The target is a lipoyl-binding domain-containing protein from Enterobacteriaceae.

Target sequence: MAIEINVPDIGADEVEITEIPVKVGDKVEAEQSLITVEGDKASMEVPSPQAGIVKEIKVSVGDKTETGKLIMIFDSADGAAAAAPAQEEKRSRSCCCSSSGRGSERSERA

Starting antibody Fv, numbered sequentially along each chain: VH: EVTLKESGPALVKPTQTLTLTCTFSGFSLSISKMAVGWIRQPPGKALEWLANIFLKDQKEYNPSLKNRLTISKDTSKNQVVLTMTNMDPVDTATYYCAREMAMSFHVWGQGTMVTVSS VL: DIQMTQSPSSLSASVGDRVTITCLASEDIGESLAWYQQKPGKAPKLLIYAADNLRSGVPSRFSGSGSGTDYTLTISSLQPEDFATYYCQQWRYFPMTFGGGTKVEIK

The two are predicted to dock like this:
């Protein structure tokens, strides 16, 4: 069974993928780091929403990504879909256009 | 599974510097690939964020405490260290370290109680 | 700084009741909100991230909702093990800030 893995809500700003610590064929657990991303103020890990086996990796180091964008396809490790809801596209940040994201300041962010 | 444990003195005198250590254990994860935050909780009160250190050593501090806090990683010991200068009785609290992923604190240490009194 | 106003500060309810806890942010935080459960003498435990994403292993009776400034944690059928204090936390802007907490007592 193929399961789409998307970026969870990370503040809606565009971020750059700086590391992909997993490879196709790896068995991953829920909460395991799938990619490292860097925004304008911080680098952060993106955790797996569920267990599974990495079937495809749809991104590369250096790619730009954002909340809700597809990054990987899993095969279910245990055949269960209990933790596999489709990732929801988040709506655009509100007009509070003061930086969206996890910067250390309240100014606009990239 | 990753686990975290805070260590440091249980009692500190006013004006002294507090040093707290967060030690990671579990399978072969390196703290160089983790973001870690410190949060405290005075007895009977709400949680207060203190500081984060991110994967590329980007650091963020609570601005109300910025002049007093220093956070760093010691990769050789798989530890994150927080120092807080000029301790005062109002700083009496349980201090937690926690692994941050996607800006939420997914794994917490058990906490360490620090009492500041003469 | 974003002020998180959490209400009620405490409540008592019976097993099986629907419980609703609210968190109001002083500015739009774009669903950048987490919910934590803390039992006495224990560290907080993450329940919900990004306003409405239930963490793996958390019972389905817990749910989160909201957008903008208004957010809600709901327990659809309160169980005895849900006695705890609940905290919201925004992470949209530094400093990260927590609500004042809601203590849930079982009658």
């Amino acid at each position: 069974m193929a399961i789409e893995i998307n970026v969870p809500d990370i503040g809606a700003d565009e971020v750059e993928i700086t590391e992909i610590p997993v490879k196709v064929g790896d068995k991953v657990e829920a909460e395991q780091s799938l990619i490292t991303v860097e925004g304008d103020k911080a680098s952060m890990e993106v955790p797996s929403p569920q267990a599974g086996i990495v079937k495809e990796i749809k991104v590369s180091v250096g790619d730009k990504t954002e909340t809700g964008k597809l990054i990987m396809i899993f095969d279910s490790a245990d055949g269960a879909a209990a933790a596999a809801p489709a990732q929801e596209e988040k709506r655009s940040r509100s007009c509070c256009c003061s930086s969206s994201g996890r910067g250390s300041e309240r100014s606009e962010r990239a | 599974e990753v686990t975290l444990k805070e260590s440091g003195p249980a009692l500190v005198k006013p004006t002294q510097t507090l040093t707290l250590t967060c030690t990671f254990s579990g399978f072969s994860l390196s703290i160089s690939k983790m973001a870690v935050g410190w949060i405290r909780q005075p007895p009977g009160k709400a949680l207060e964020w203190l500081a984060n250190i991110f994967l590329k050593d980007q650091k963020e501090y609570n601005p109300s405490l910025k002049n007093r806090l220093t956070i760093s990683k010691d990769t050789s010991k798989n530890q994150v260290v927080l120092t807080m200068t000029n301790m005062d009785p109002v700083d009496t609290a349980t201090y937690y370290c926690a692994r941050e992923m996607a800006m939420s604190f997914h794994v917490w240490g058990q906490g360490t109680m620090v009492t500041v009194s003469s | 700084d974003i002020q998180m106003t959490q209400s009620p500060s405490s409540l008592s309810a019976s097993v099986g009741d629907r419980v609703t806890i609210t968190c109001l942010a002083s500015e739009d935080i774009g669903e950048s909100l987490a919910w934590y459960q803390q039992k006495p003498g224990k560290a907080p435990k993450l329940l919900i991230y990004a306003a409405d994403n239930l963490r793996s292993g958390v019972p389905s009776r817990f749910s989160g909702s909201g957008s903008g400034t208004d957010y809600t944690l709901t327990i659809s059928s309160l169980q005895p093990e849900d006695f705890a204090t609940y905290y919201c936390q925004q992470w949209r802007y530094f400093p990260m800030t927590f609500g004042g907490g809601t203590k849930v007592e079982i009658k």

All structures here are computed rather than measured, as is every verdict on whether a mutation helps, harms or preserves binding.

## Candidate 1

Light E31T, in CDR-L1, makes the antibody more likely to bind, by the model. The glutamate only grazes target Asp9, whereas threonine hydrogen-bonds to it in a shifted pose. A small, neutral hydroxyl probably suits this acidic neighbour better than another carboxylate. This becomes the template, the best design so far and the base for further mutations.

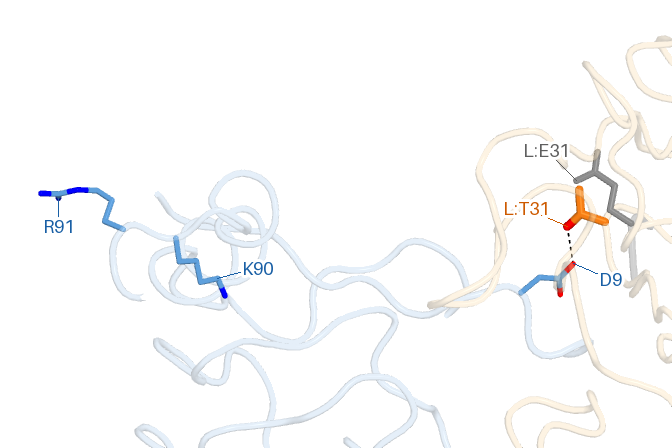
Light E31T, with the old side chain gray, the new one orange, and target Asp9, Lys90 and Arg91 blue. Dashes in these pictures mark polar contacts in a single prediction; the text goes by what most predictions agree on, which may be fewer bonds.

## Candidate 2

Heavy L55S with light S32R is far less likely to bind than the template, the model predicts. Heavy Leu55 lies against target Thr36 and Ser43 through Glu45, sharing a backbone hydrogen bond with Ser43, while light Ser32 hydrogen-bonds to target Asp9. No reliable pose emerges, so lost packing and crowding by arginine are only plausible explanations.

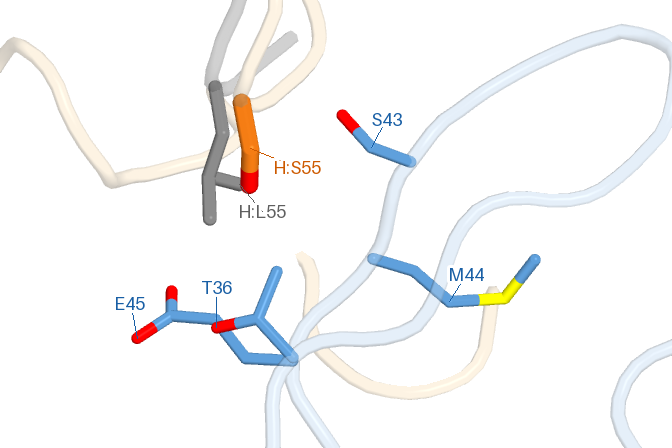
Heavy L55S beside target Thr36, Ser43, Met44 and Glu45.

## Candidate 3

Combining heavy Q58D and R99T makes predicted binding much less likely. In the template, heavy Gln58 touches target Ala42 and hydrogen-bonds to the Lys41 backbone, and heavy Arg99 forms a salt bridge with target Glu45. The candidate cannot be placed with confidence. Threonine cannot replace that charge pair, and aspartate may be too short, but their effects are not separated.

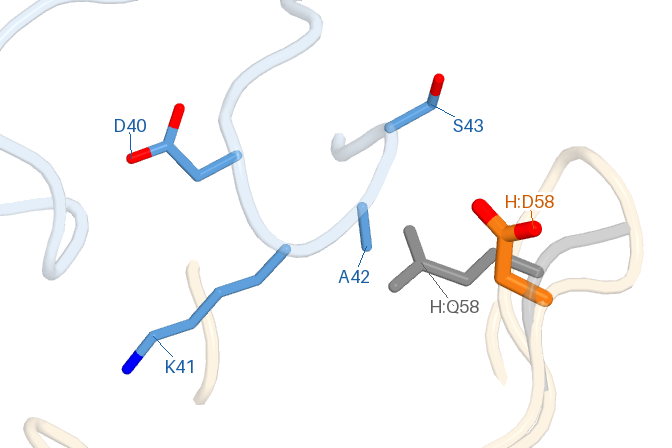
Heavy Q58D near target Asp40 through Ser43.

## Candidate 4

With light Y49F and R92Q, the model finds binding about as likely as before. At light framework position 49, phenylalanine rests on target Pro8, which tyrosine only brushes. Light Gln92 keeps a backbone hydrogen bond to target Lys41 but gives up arginine's Gly11 contacts and Asp13 salt bridge. Heavy Leu55 and Lys56 also lose some contacts. The new packing may offset these losses, and the template stays.

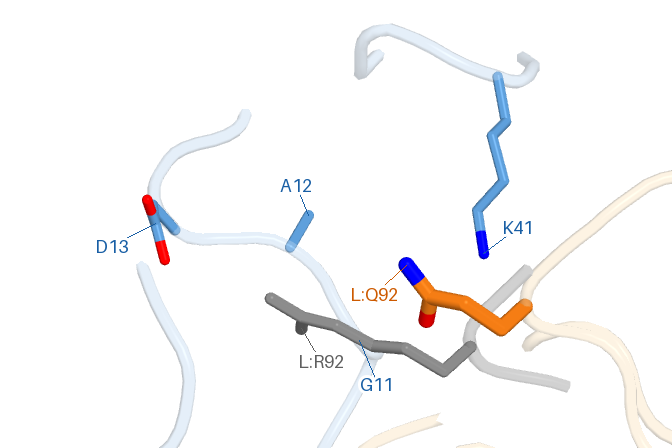
Light R92Q with target Gly11, Ala12, Asp13 and Lys41.

## Candidate 5

Heavy K56D plus light R92S is far less likely to bind, by the model. The original residues form salt bridges with target Glu38 and Asp13, respectively. The candidate has no trustworthy pose, but removing both positive charges and facing target Glu38 with an aspartate is probably unfavourable.

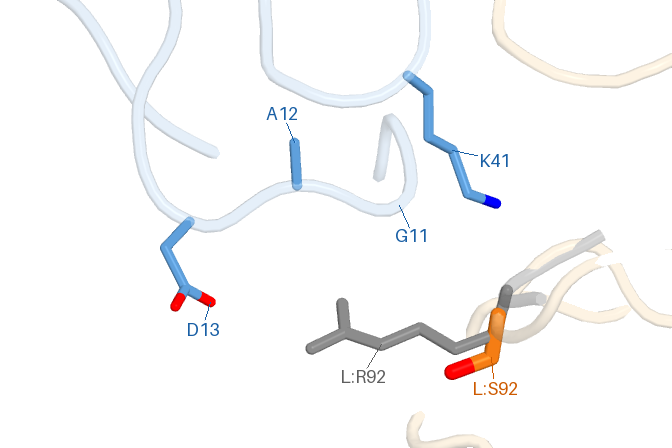
Light R92S laid onto the template's pose, near target Gly11, Asp13 and Lys41.

## Candidate 6

The model rates heavy A102V with light R92I as less likely to bind. Heavy Val102, in CDR-H3, retains the backbone bond to target Glu45 and adds packing against Val46 and Pro47. Light Ile92, however, only skims the target and loses arginine's polar contacts. The pose moves, breaking backbone bonds from heavy Leu55 to target Ser43 and light Ser32 to target Asp9. These losses seem to outweigh the extra packing.

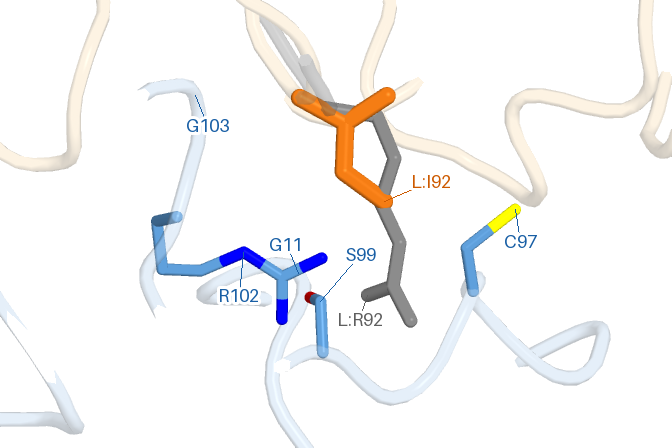
Light R92I near target Gly11 and Ser99, with the old binder laid onto the new pose.

## Candidate 7

Heavy E100Y and light S32R together leave modelled binding far less likely. Heavy Glu100 hardly reaches target Met44 and Glu45, whereas light Ser32 holds target Asp9 through backbone and side chain. No dependable pose results. Both candidates carrying light S32R fare badly, which suggests arginine is too bulky here, although neither tests it alone.

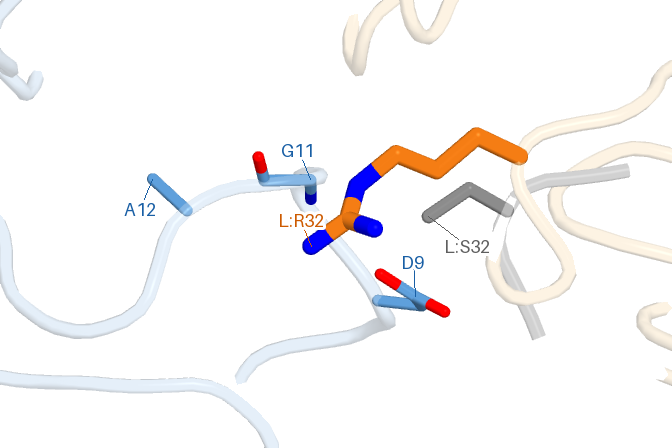
Light S32R beside target Asp9, Gly11 and Ala12.

## Candidate 8

Heavy V36A and Q58E together make modelled binding more likely. Heavy position 36 has no lasting target contact either way. In CDR-H2, heavy Glu58 stays against target Ala42 and trades glutamine's bond to the Lys41 backbone for packing and hydrogen bonds with Ser43. That grip may outweigh the nearby negative charge of target Glu38 and a lost backbone bond from light Trp91 to target Lys41. Neither mutation is isolated, and both enter the template.

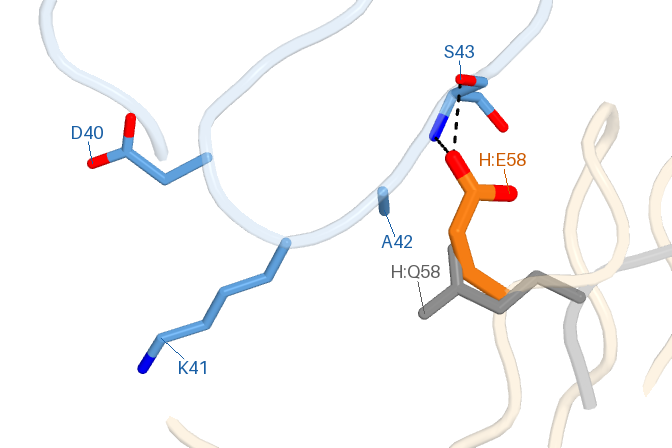
Heavy Q58E with target Lys41, Ala42 and Ser43.

## Candidate 9

By the model, light N53M with R55W is much less likely to bind than the new template. Light position 53 makes no stable contact before or after. Light Trp55 hydrogen-bonds to target Glu31 and lies against it and Pro47, but arginine's salt bridge is gone, and heavy His106 also lets go of that glutamate. A neutral ring appears to be a poor substitute for the charge.

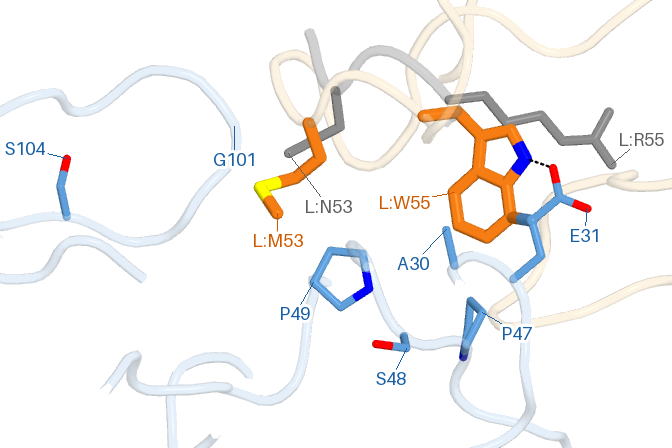
Light R55W and N53M near target Ala30, Glu31, Pro47 and Pro49.

## Candidate 10

Heavy H106K alone makes binding far less likely in the prediction. Lysine replaces histidine's hydrogen bond to target Glu31 with a salt bridge, and heavy Ala102 and light Ser56 gain contacts. Heavy Leu55 loses its backbone bond to target Ser43, but so it does in candidate 4 without a net penalty. The contacts do not explain a drop this large.

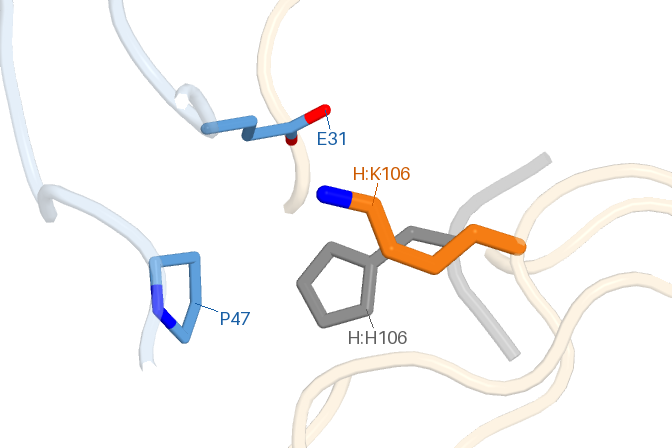
Heavy H106K beside target Glu31 and Pro47.

## Candidate 11

Light N53Q plus R92N is, by the model, far less likely to bind. Light position 53 again holds nothing steadily. In a shifted pose, light Asn92 hydrogen-bonds to target Arg93 instead of engaging Gly11 and Asp13, and light Ser32 loses its bonds to target Asp9. Loosening the hold on this acidic target loop probably contributes.

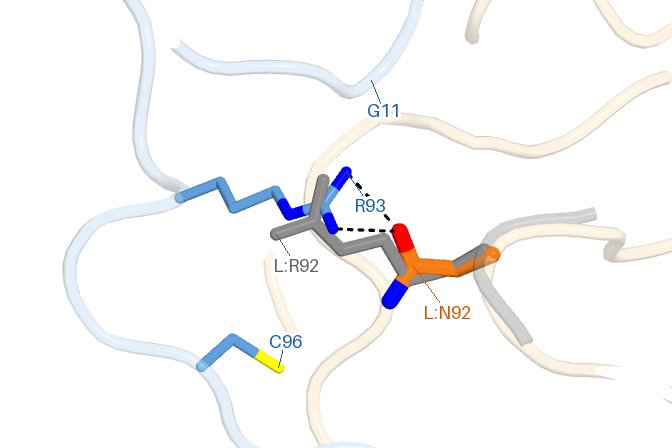
Light R92N near target Gly11, Arg93 and Cys96, with the old binder laid onto the new pose.

## Candidate 12

Mutating the CDR-L1 neighbours, light T31Q and S32T, makes predicted binding much less likely. Their hydrogen bonds to target Asp9 give way to simple packing, light Gln31 against target Asp9 and light Thr32 against target Gly11. The pose changes, and heavy Leu55 and Glu58 lose contacts too. The larger side chains may be unable to aim their donors at the carboxylate.

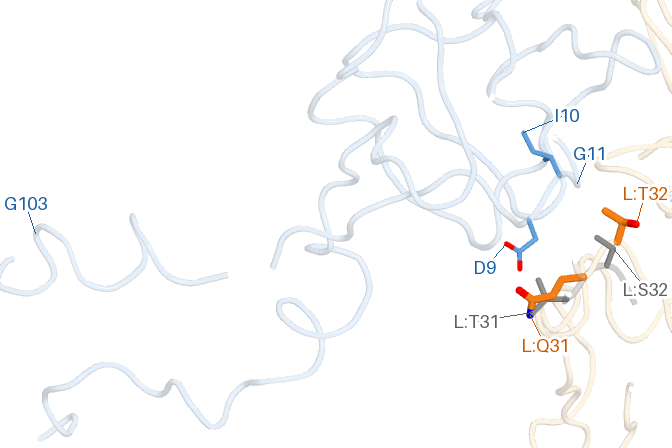
Light T31Q and S32T with target Asp9, Ile10 and Gly11.

## Candidate 13

Heavy H106R with light W91Y is far more likely to bind, according to the model. The pose shifts, and heavy Arg106 forms a salt bridge with target Glu31 in place of histidine's hydrogen bond and packing. Light Tyr91, in CDR-L3, preserves tryptophan's packing along target Asp9 through Gly11 and adds a hydrogen bond to the Asp9 backbone.

Since lysine at heavy 106 also makes the salt bridge yet fares badly, charge alone is an unlikely explanation. Arginine's geometry, tyrosine's new bond or both may matter. Both mutations join the template.

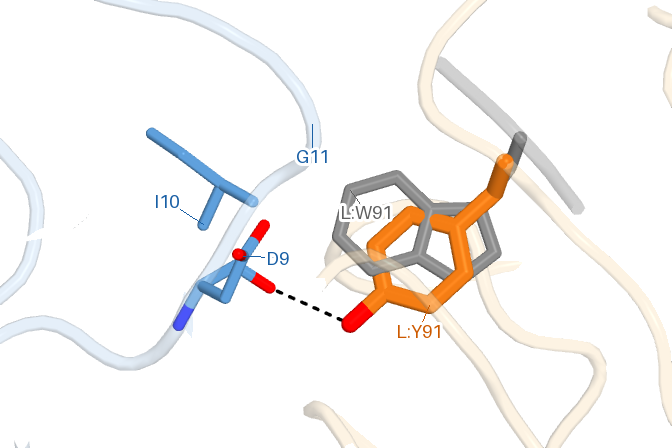
Light W91Y against target Asp9, Ile10 and Gly11.

## Candidate 14

Light Y91M with Y93R comes out less likely to bind than this template in the model. Light Met91 merely grazes target Asp9 and Gly11, and light Arg93 gives up tyrosine's packing on target Glu108 for a faint touch on Lys41. As the pose moves, heavy Phe54 and Ala102 gain packing while heavy Leu55 loses its backbone bond. Losing the ring and hydrogen bond at light 91 is a plausible cost.

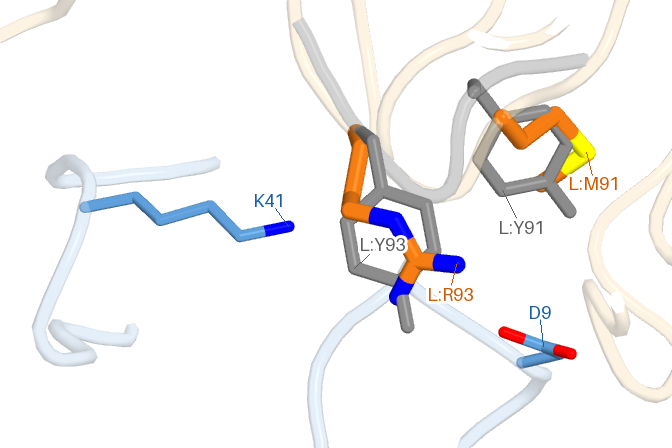
Light Y91M and Y93R near target Asp9 and Lys41, with the old binder laid onto the new pose.

## Candidate 15

Heavy M34I with light Y93R leaves the predicted likelihood of binding essentially unchanged. Either residue at heavy 34 only brushes target Glu45. Light Arg93 has no steady partner in the shifted pose, so the target Glu108 contact looks dispensable. This points toward light Y91M as the main liability in candidate 14. The template is kept.

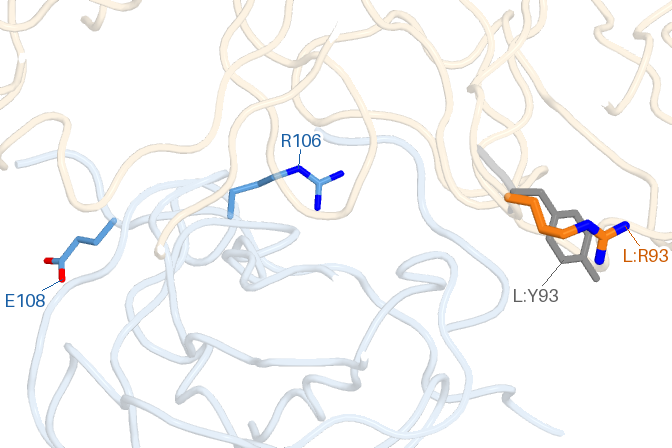
Light Y93R near target Arg106 and Glu108.

## What the target wants

The best design is candidate 13, carrying heavy V36A, Q58E and H106R with light E31T and W91Y. By the model, it is far more likely to bind than the start, and its interface is confidently predicted.

Final sequence: VH: EVTLKESGPALVKPTQTLTLTCTFSGFSLSISKMAAGWIRQPPGKALEWLANIFLKDEKEYNPSLKNRLTISKDTSKNQVVLTMTNMDPVDTATYYCAREMAMSFRVWGQGTMVTVSS VL: DIQMTQSPSSLSASVGDRVTITCLASEDIGTSLAWYQQKPGKAPKLLIYAADNLRSGVPSRFSGSGSGTDYTLTISSLQPEDFATYYCQQYRYFPMTFGGGTKVEIK

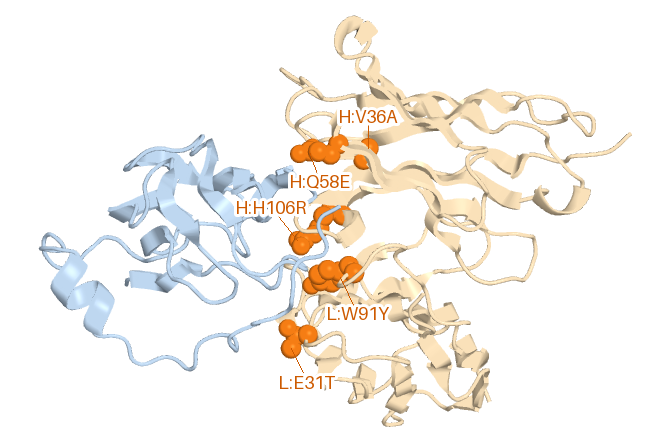
The final complex, with the target pale blue, the binder pale orange and side chains that differ from the start as orange spheres.

The predictions favour positive side chains facing the target's acids: heavy Lys33, Lys56 and Arg99 meet target Glu19, Glu38 and Glu45, respectively. Heavy Arg106 and light Arg55 share target Glu31, and light Arg92 reaches target Asp13 and Glu105.

Along target Ala42 through Pro47, they favour hydrophobic packing from heavy Phe54, Leu55, Met101 and Met103, with backbone pairing from heavy Leu55 and Ala102. Heavy Glu58 shows that an acid can fit when it hydrogen-bonds to target Ser43. Around target Asp9, the preference is for small hydroxyl residues, light Thr31 and Ser32, and a hydrogen-bonding aromatic, light Tyr91.

The predictions argue against glutamate at light 31, lysine at heavy 106 and, on evidence from paired mutations, enlarging light 32 or removing the ring at light 91. They also favour keeping the salt bridges, whose loss is tolerated only when light R92Q accompanies Y49F.